The target is the histidine biosynthesis bifunctional protein HisIE from the PVC group, possibly a single domain of it: MRPKNSPTSCPKLHFDEKGLIPAVIVDIESGKVLTLCYMNKEAVKKTLETGKVYVFRRSQGRVMQKGEISGHTQTLREIYVDCEENSLLIKVEQKLAACHLGYFTCYFRKFNPQTKQLEIVEEKIFSPEEVYK

The starting design is a 65-residue minibinder: NEFMREVERILERFSVKTLLELTQMLVRILYRHGGKLSEEEKEMIEEIANMALRIRFRHQRREQQ

Predicted structure:
Amino acid sequence: MRPKNSPTSCPKLHFDEKGLIPAVIVDIESGKVLTLCYMNKEAVKKTLETGKVYVFRRSQGRVMQKGEISGHTQTLREIYVDCEENSLLIKVEQKLAACHLGYFTCYFRKFNPQTKQLEIVEEKIFSPEEVYK
Amino acid sequence: NEFMREVERILERFSVKTLLELTQMLVRILYRHGGKLSEEEKEMIEEIANMALRIRFRHQRREQQ
């Protein structure tokens, strides 16, 4: 319930000591988990303003739109906040494939505890050399 | 639009294997031959590729019942 004396209220997100909040990205139609990413306040703001998912890339030190280079963008549909407001679950419409290695999801390898090996359990949609070069 | 609805109805009849192969082919066309395509043509191919991928997922879910 909103307090009566507040003109508006928004959920408060708890960013960690580096100014980041983790976000699990899920494809809304298939239900498949696509990736785990990190967002700072700017990335969250741009995501809400544009309806396209933005993330903070630690390796590049900046906010980037998911699919910026490939065109495989993620259209925002729903945002869920966990019970402690420490993480997000973002349901998106994924255009084509989320993984830069050519798979629909970044979770395309399954650990086999008997062989102790990773096994590919998804079909490759594209060759990265055709998209990223 | 009516063209894309008709394309979707046709693709619904394709097998899971054929839909995957179509998606792979259309993505290859986009990125290997995209320089010969207008922006409108690229968008159409991209939409059809994505549509084939989505229909494949729906078919796979039905088969898992």

The site consists mostly of loops. It offers the nonpolar side chains of target L96, F104, I125, F126 and V131, along with the acidic D27, E29, E123 and E130 and the basic K32 and K95. The binder meets it with two helices. Helix 2, including positions 20 to 32, lies mainly along target residues 123 to 131, while helix 3, including positions 46 to 58, runs from target K95 toward E29.

All structures and binding effects described here are computed, and none is measured. Each variant is built on the baseline, meaning the best design so far, and compared with it.

## Variant 1: positions 51 and 57

M51L/F57M ranks better than the starting design. Binder position 51 has no stable contact with the target as either residue, and M57 rests against target K32 and F104 just as the phenylalanine does. A flexible methionine may fit there more easily than a rigid ring, but the contacts do not explain the gain. Both substitutions enter the baseline.

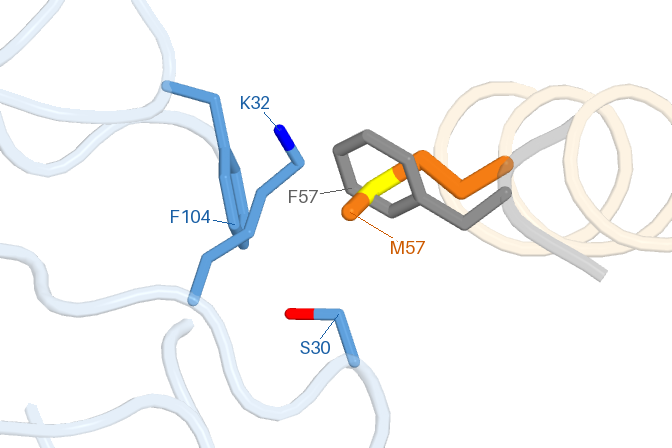
F57M beside target S30, K32 and F104, with the old side chain in gray, the new one in orange and target residues in blue. Only one of the repeated predictions is pictured each time, with dashes for its possible hydrogen bonds; the discussion ignores those that don't recur across predictions.

## Variant 2: positions 31, 54 and 56

Y31F/R54L/R56N lowers predicted affinity. In the baseline, binder R54 forms salt bridges with target D27 and E29, hydrogen-bonds to the Q94 backbone and lies against F104. Leucine only touches E29. F31 adds contact with target S70 and H72, while N56 loses a faint one with E123. The missing arginine network is the likeliest cost, though it is not isolated. The baseline stays.

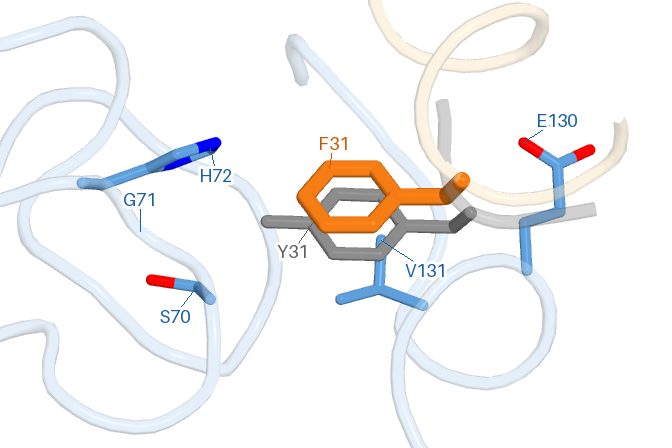
Y31F among target S70, H72, E130 and V131.

## Variant 3: positions 23, 54 and 58

T23F/R54A/R58K ranks far worse, and the binder can no longer be placed reliably on the target. Alanine cannot supply the salt bridges of R54, and lysine changes the reach of binder R58, which pairs with target E29. Phenylalanine also adds bulk where T23 only grazes target L96 and I125. Any of these could contribute, and none is kept.

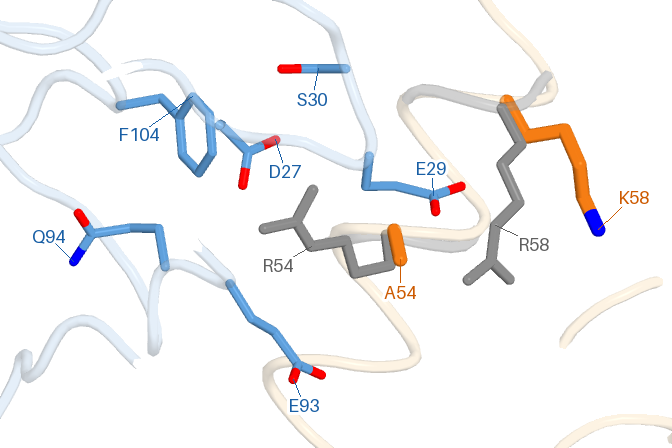
R54A and R58K near target D27, E29, Q94 and F104.

## Variant 4: positions 31 and 50

Y31E/N50T is computed to be unfavorable. E31 still touches target V131 but brings a negative charge close to E130, where repulsion is plausible. T50 preserves the asparagine's hydrogen bond to the target L96 backbone without its packing, and binder V27 and L53 lose contact with L96 too. The baseline is retained.

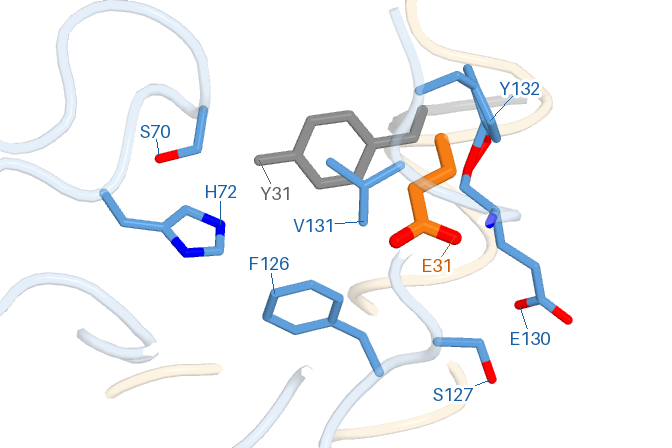
Y31E near target F126, E130 and V131.

## Variant 5: positions 46 and 49

With E46D/A49E, predicted binding is sharply reduced. The shorter D46 keeps the salt bridge to target K95 but stops packing against it. E49 puts a carboxylate against target L96, which the alanine only brushes, and binder V27 and N50 lose their packing there. Covering a leucine with a charged group is probably costly, although the two effects cannot be separated. Neither substitution is adopted.

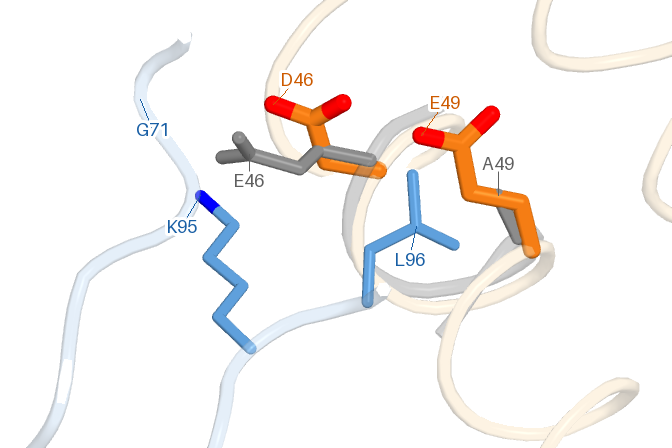
E46D and A49E beside target G71, K95 and L96.

## Variant 6: positions 32, 49 and 54

R32I/A49M/R54Q ranks much worse and yields no dependable bound structure. Glutamine at binder position 54 can donate hydrogen bonds, but it has no charge to offer target D27 and E29. M49 may crowd target L96, and I32 removes a positive charge near E130. The blame cannot be divided, and the baseline stands.

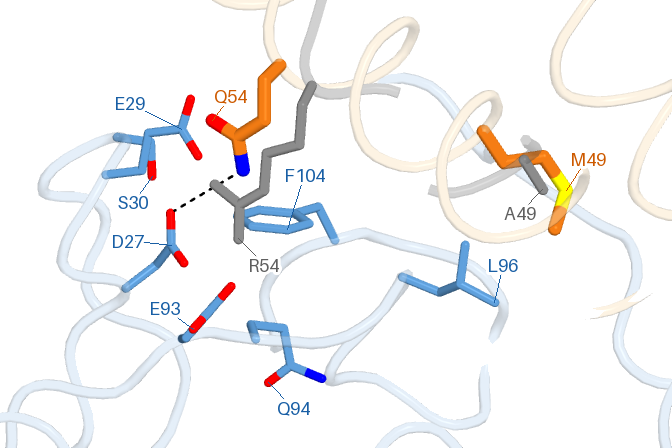
R54Q and A49M with target D27, E29, Q94, L96 and F104.

## Variant 7: positions 50 and 58

Predicted affinity is lower for N50S/R58E. Serine seems too short to do the work of binder N50, giving up the backbone hydrogen bond and most of the contact with target L96. Reversing the charge at position 58 removes the salt bridge to target E29. A new bridge from binder R56 to target E123 apparently does not compensate, and the variant is dropped.

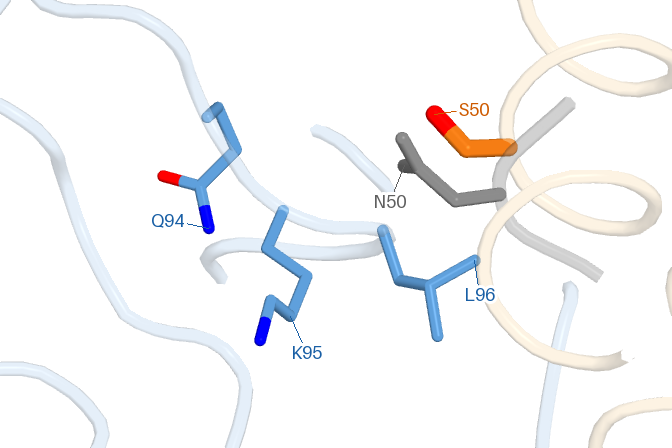
N50S beside target Q94, K95 and L96.

## Variant 8: positions 46 and 47

E46M/E47D improves predicted binding. In the baseline, binder E46 both packs against target K95 and pairs with its charge, while E47 makes no lasting contact. Now M46 lies against K95 and G71, and D47 takes over the salt bridge. Binder A49 also settles onto target L96. Lysine has a nonpolar stem and a charged tip, so giving each its own partner may be the advantage. Both substitutions are carried forward.

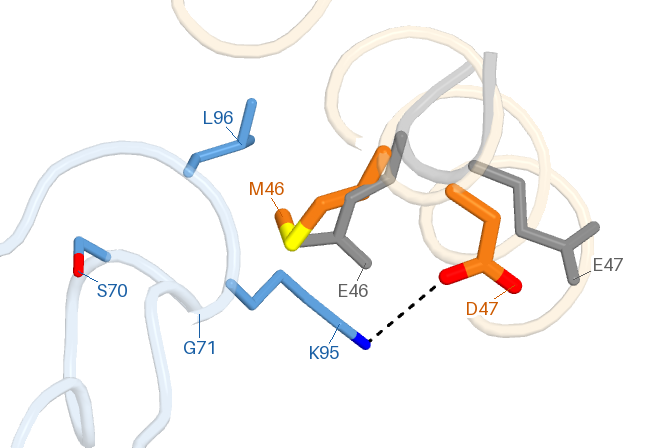
E46M and E47D near target S70, G71, K95 and L96.

## Variant 9: positions 20 and 46

L20F/M46L leaves predicted binding essentially unchanged. Binder L20 touches target E123, whereas F20 reaches I125 and F126. Nearby, binder Q24 moves its hydrogen bond from the backbone of target K124 to that of S127. L46 keeps the contact with G71 but not with K95. Gains and losses appear to balance, so the baseline does not change.

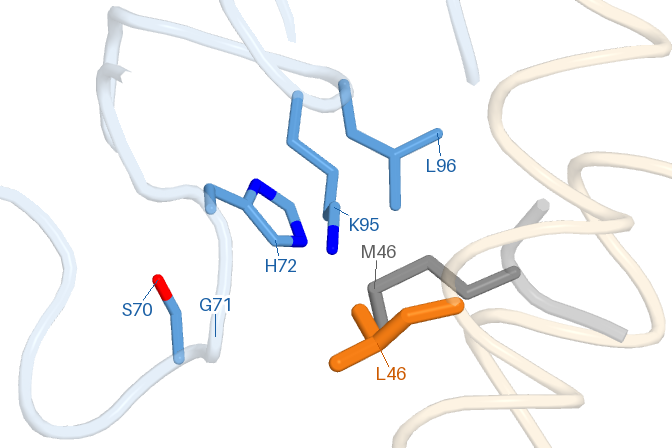
M46L beside target G71, H72 and K95.

## Variant 10: positions 20, 31 and 46

L20F/Y31L/M46L ranks better. F20 spans target E123, K124 and I125, and L46 sits against G71. L31 keeps contact with target F126 while giving up the tyrosine's hydrogen bonds to S70 and H72 and its contact with V131.

Only Y31L distinguishes this sequence from variant 9, so it accounts for the gain in this background. Lost contacts do not explain an improvement, but a smaller side chain may let helix 2 seat more comfortably. All three substitutions join the baseline.

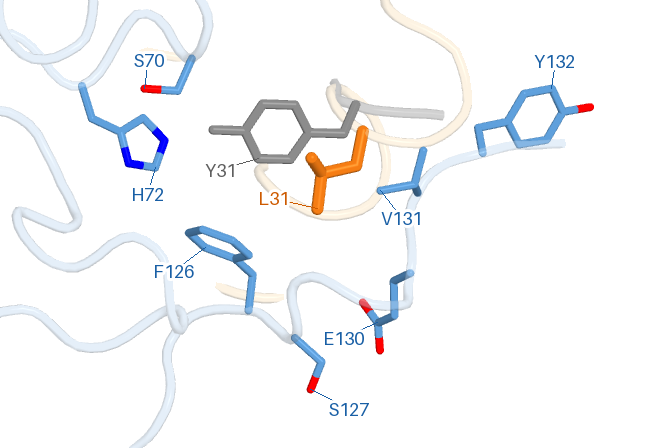
Y31L among target S70, H72, F126 and V131.

## Variant 11: positions 24 and 28

Q24M/R28K is computed to be strongly unfavorable. Methionine still touches target I125 but cannot make the glutamine's hydrogen bond to the K124 backbone. K28 keeps the salt bridge with target E130, and binder L31 loses contact with F126. The missing hydrogen bond is a reasonable suspect, though lysine may also be an imperfect stand-in for arginine. Both are discarded.

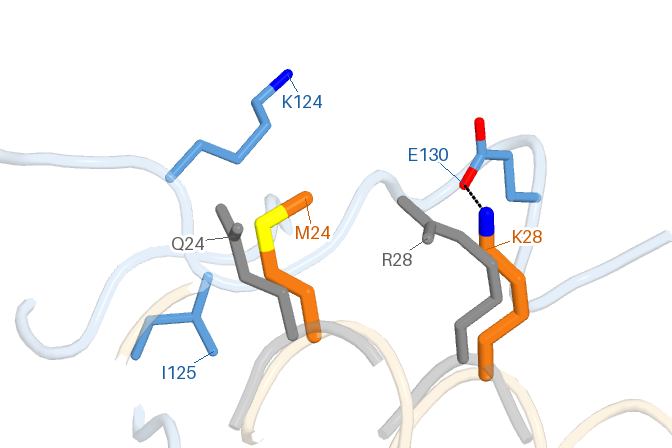
Q24M and R28K with target K124, I125 and E130.

## Variant 12: positions 20, 27 and 50

Predicted affinity falls steeply with F20H/V27F/N50K, and the binder's position becomes uncertain. Binder V27 fits against target L96 and F126, where a ring may be too large. K50 would replace the amide that bonds to the L96 backbone with a positive charge beside target K95, and H20 is more polar than the ring it replaces. These remain untested explanations, and the baseline holds.

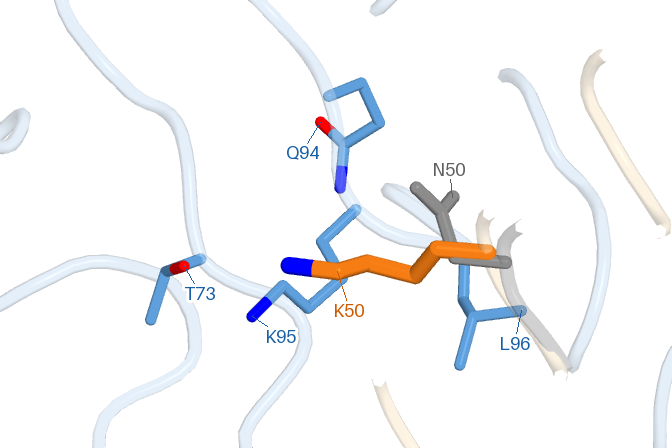
N50K, overlaid on the earlier design's pose, near target Q94, K95 and L96.

## Variant 13: positions 20 and 31

F20L/L31E ranks worse. Back as leucine, binder position 20 touches only target E123 and no longer reaches K124 or I125. E31 exchanges the contact with target F126 for one with V131. As in variant 4, a glutamate here accompanies a loss, perhaps because the surroundings are nonpolar and acidic, but again it is not tested alone. F20 and L31 remain.

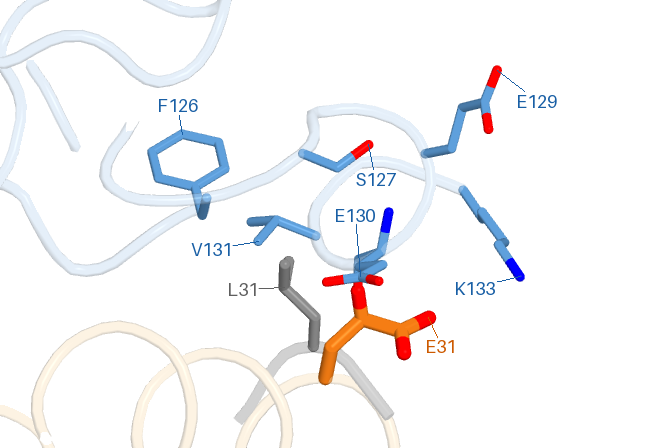
L31E near target F126, E130 and V131.

## Variant 14: positions 27 and 54

V27I/R54M greatly reduces predicted binding, leaving no convincing arrangement of the complex. Isoleucine adds just one carbon against target L96 and F126, which could still matter in a tight space. Methionine has much of arginine's length but none of its ability to pair with target D27 and E29. Removing binder R54 is again the more obvious liability, and the variant is set aside.

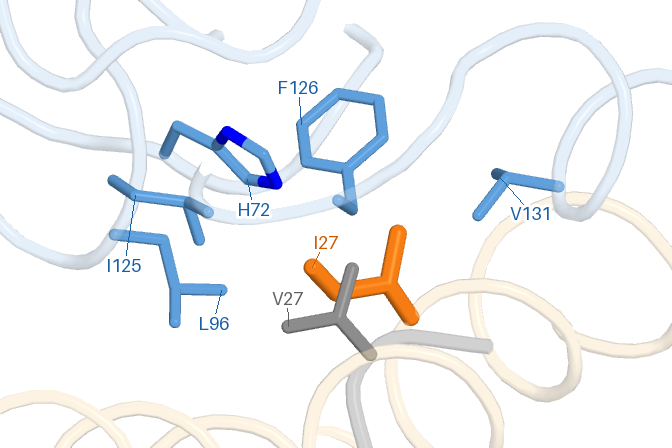
V27I among target L96, I125, F126 and V131.

## Variant 15: positions 36 and 50

K36L/N50T is computed to be unfavorable. Binder position 36 stays clear of the target, and T50 retains both the packing against target K95 and L96 and the backbone hydrogen bond. The direct contacts therefore do not explain the result. A subtle shift is possible, since binder A49 loses target L96 and R54 loses F104, although other contacts form. The baseline is kept.

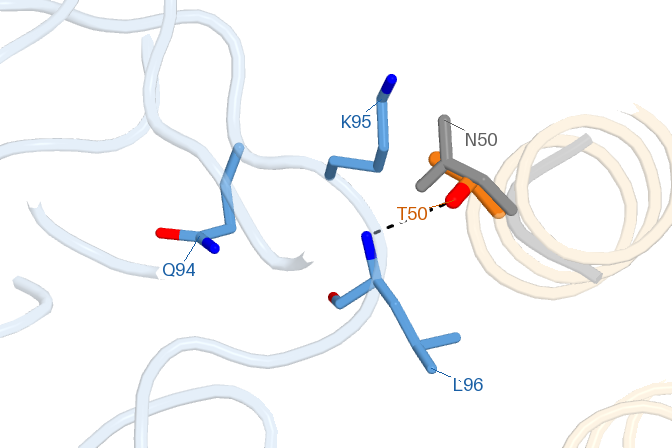
N50T beside target Q94, K95 and L96.

## Variant 16: positions 32 and 53

R32H/L53V ranks far worse. Binder L53 bridges target L96 and F104, while the shorter valine touches only I125. H32 gains hydrogen bonds to the backbone of target V131 and K133, and binder Q24 switches from K124 to S127. The new bonds evidently do not rescue the design, which may suffer from an underfilled nonpolar center. Neither substitution is kept.

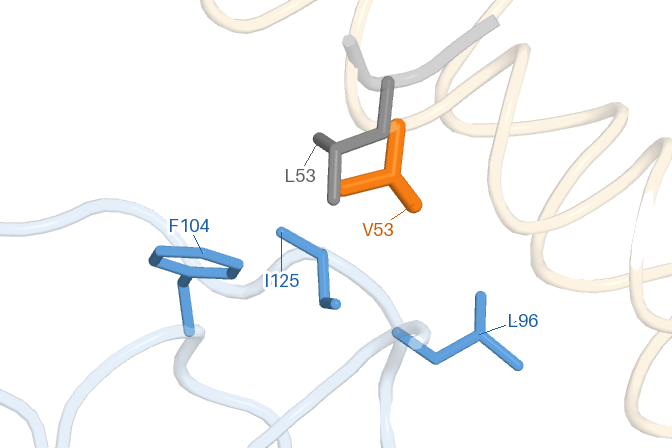
L53V with target L96, F104 and I125.

## Variant 17: positions 32 and 46

Predicted affinity is much lower with R32N/L46D. Binder position 32 makes only a glancing contact either way. D46 leaves target G71 and touches K95 without forming a salt bridge, and the bridge from binder E43 to K95 disappears. Binder L31 also loses target F126. A further acid beside E43 and D47 may overcrowd the area with negative charge. The baseline stays.

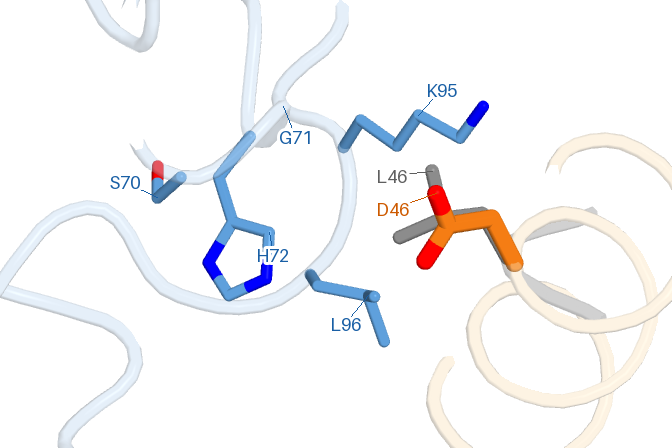
L46D near target G71, K95 and L96.

## Variant 18: positions 43 and 56

E43A/R56K improves predicted binding. A43 gives up a salt bridge to target K95, while K56 keeps the arginine's bridge to E123. Binder L46 now packs against target K95 and L96, and M57 regains K32. With D47 available to pair with K95, the second acid may be dispensable and its removal may let helix 3 sit closer. Neither substitution is isolated, and both are adopted.

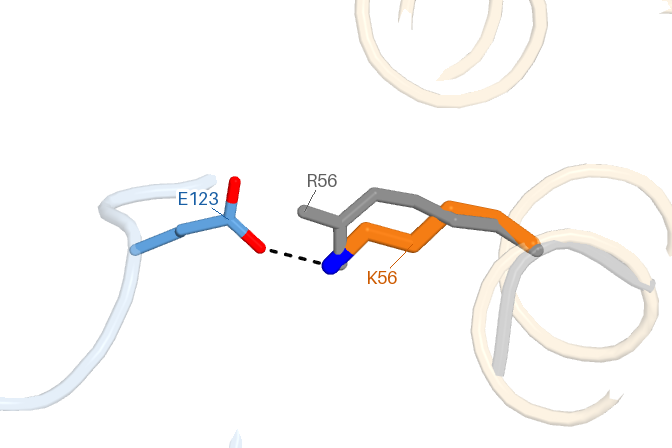
R56K beside target E123.

## Variant 19: positions 23 and 50

T23M/N50W is computed to be very unfavorable, with no trustworthy placement of the binder. Tryptophan is far larger than binder N50, which fits against target K95 and L96 and bonds to the backbone there. M23 also adds bulk toward L96 and I125. Crowding at either position is plausible, and the baseline is unchanged.

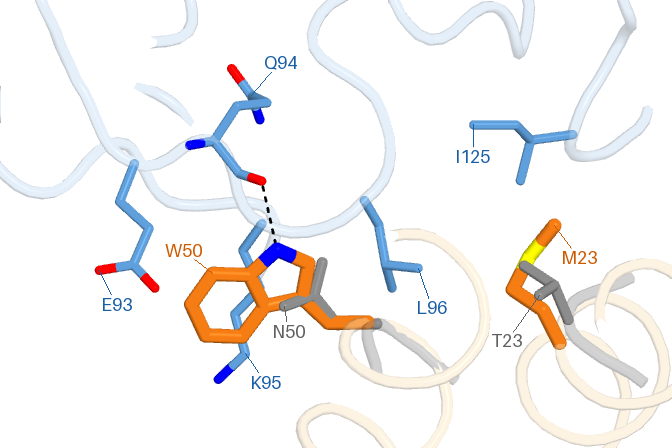
N50W and T23M near target Q94, K95, L96 and I125.

## What the predictions favor

The best design is variant 18, which ranks far better than the start and has a confidently predicted interface. It carries L20F/Y31L/E43A/E46L/E47D/M51L/R56K/F57M.

Its sequence is: NEFMREVERILERFSVKTLFELTQMLVRILLRHGGKLSEEEKAMILDIANLALRIKMRHQRREQQ

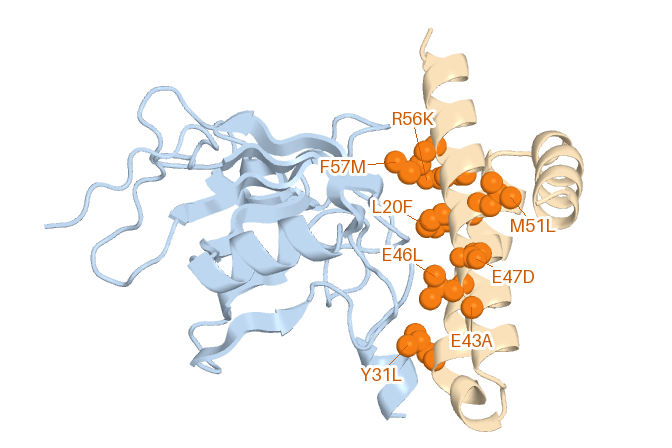
The final complex, with the target in pale blue, the binder in pale orange and side chains that differ from the start as orange spheres.

The predictions favor a closely fitted nonpolar center. Binder V27, A49 and L53 gather around target L96, with V27 extending to F126 and L53 to F104. Around them, F20 covers target residues 123 to 125, L31 meets F126 and V131, L46 lies along G71, K95 and L96, and M57 rests on K32 and F104. Two binder amides, Q24 and N50, hydrogen-bond to the backbone of target K124 and L96.

At the rim, the predictions favor complementary charges. Binder R54 engages target D27 and E29 as well as the Q94 backbone, with R58 and R61 also pairing with E29. Binder R28 meets target E130, K56 meets E123, and D47 supplies an acid for K95.

Because the substitutions come in groups, the cautions rest on patterns. Every variant that replaces binder N50 or R54 ranks worse, as does every one that replaces R32, despite its marginal contact. The predictions also argue against extra bulk at binder positions 23, 27 and 49, a shorter side chain at 53, loss of the amide at 24, and introducing glutamate at 31 or 58 or aspartate at 46.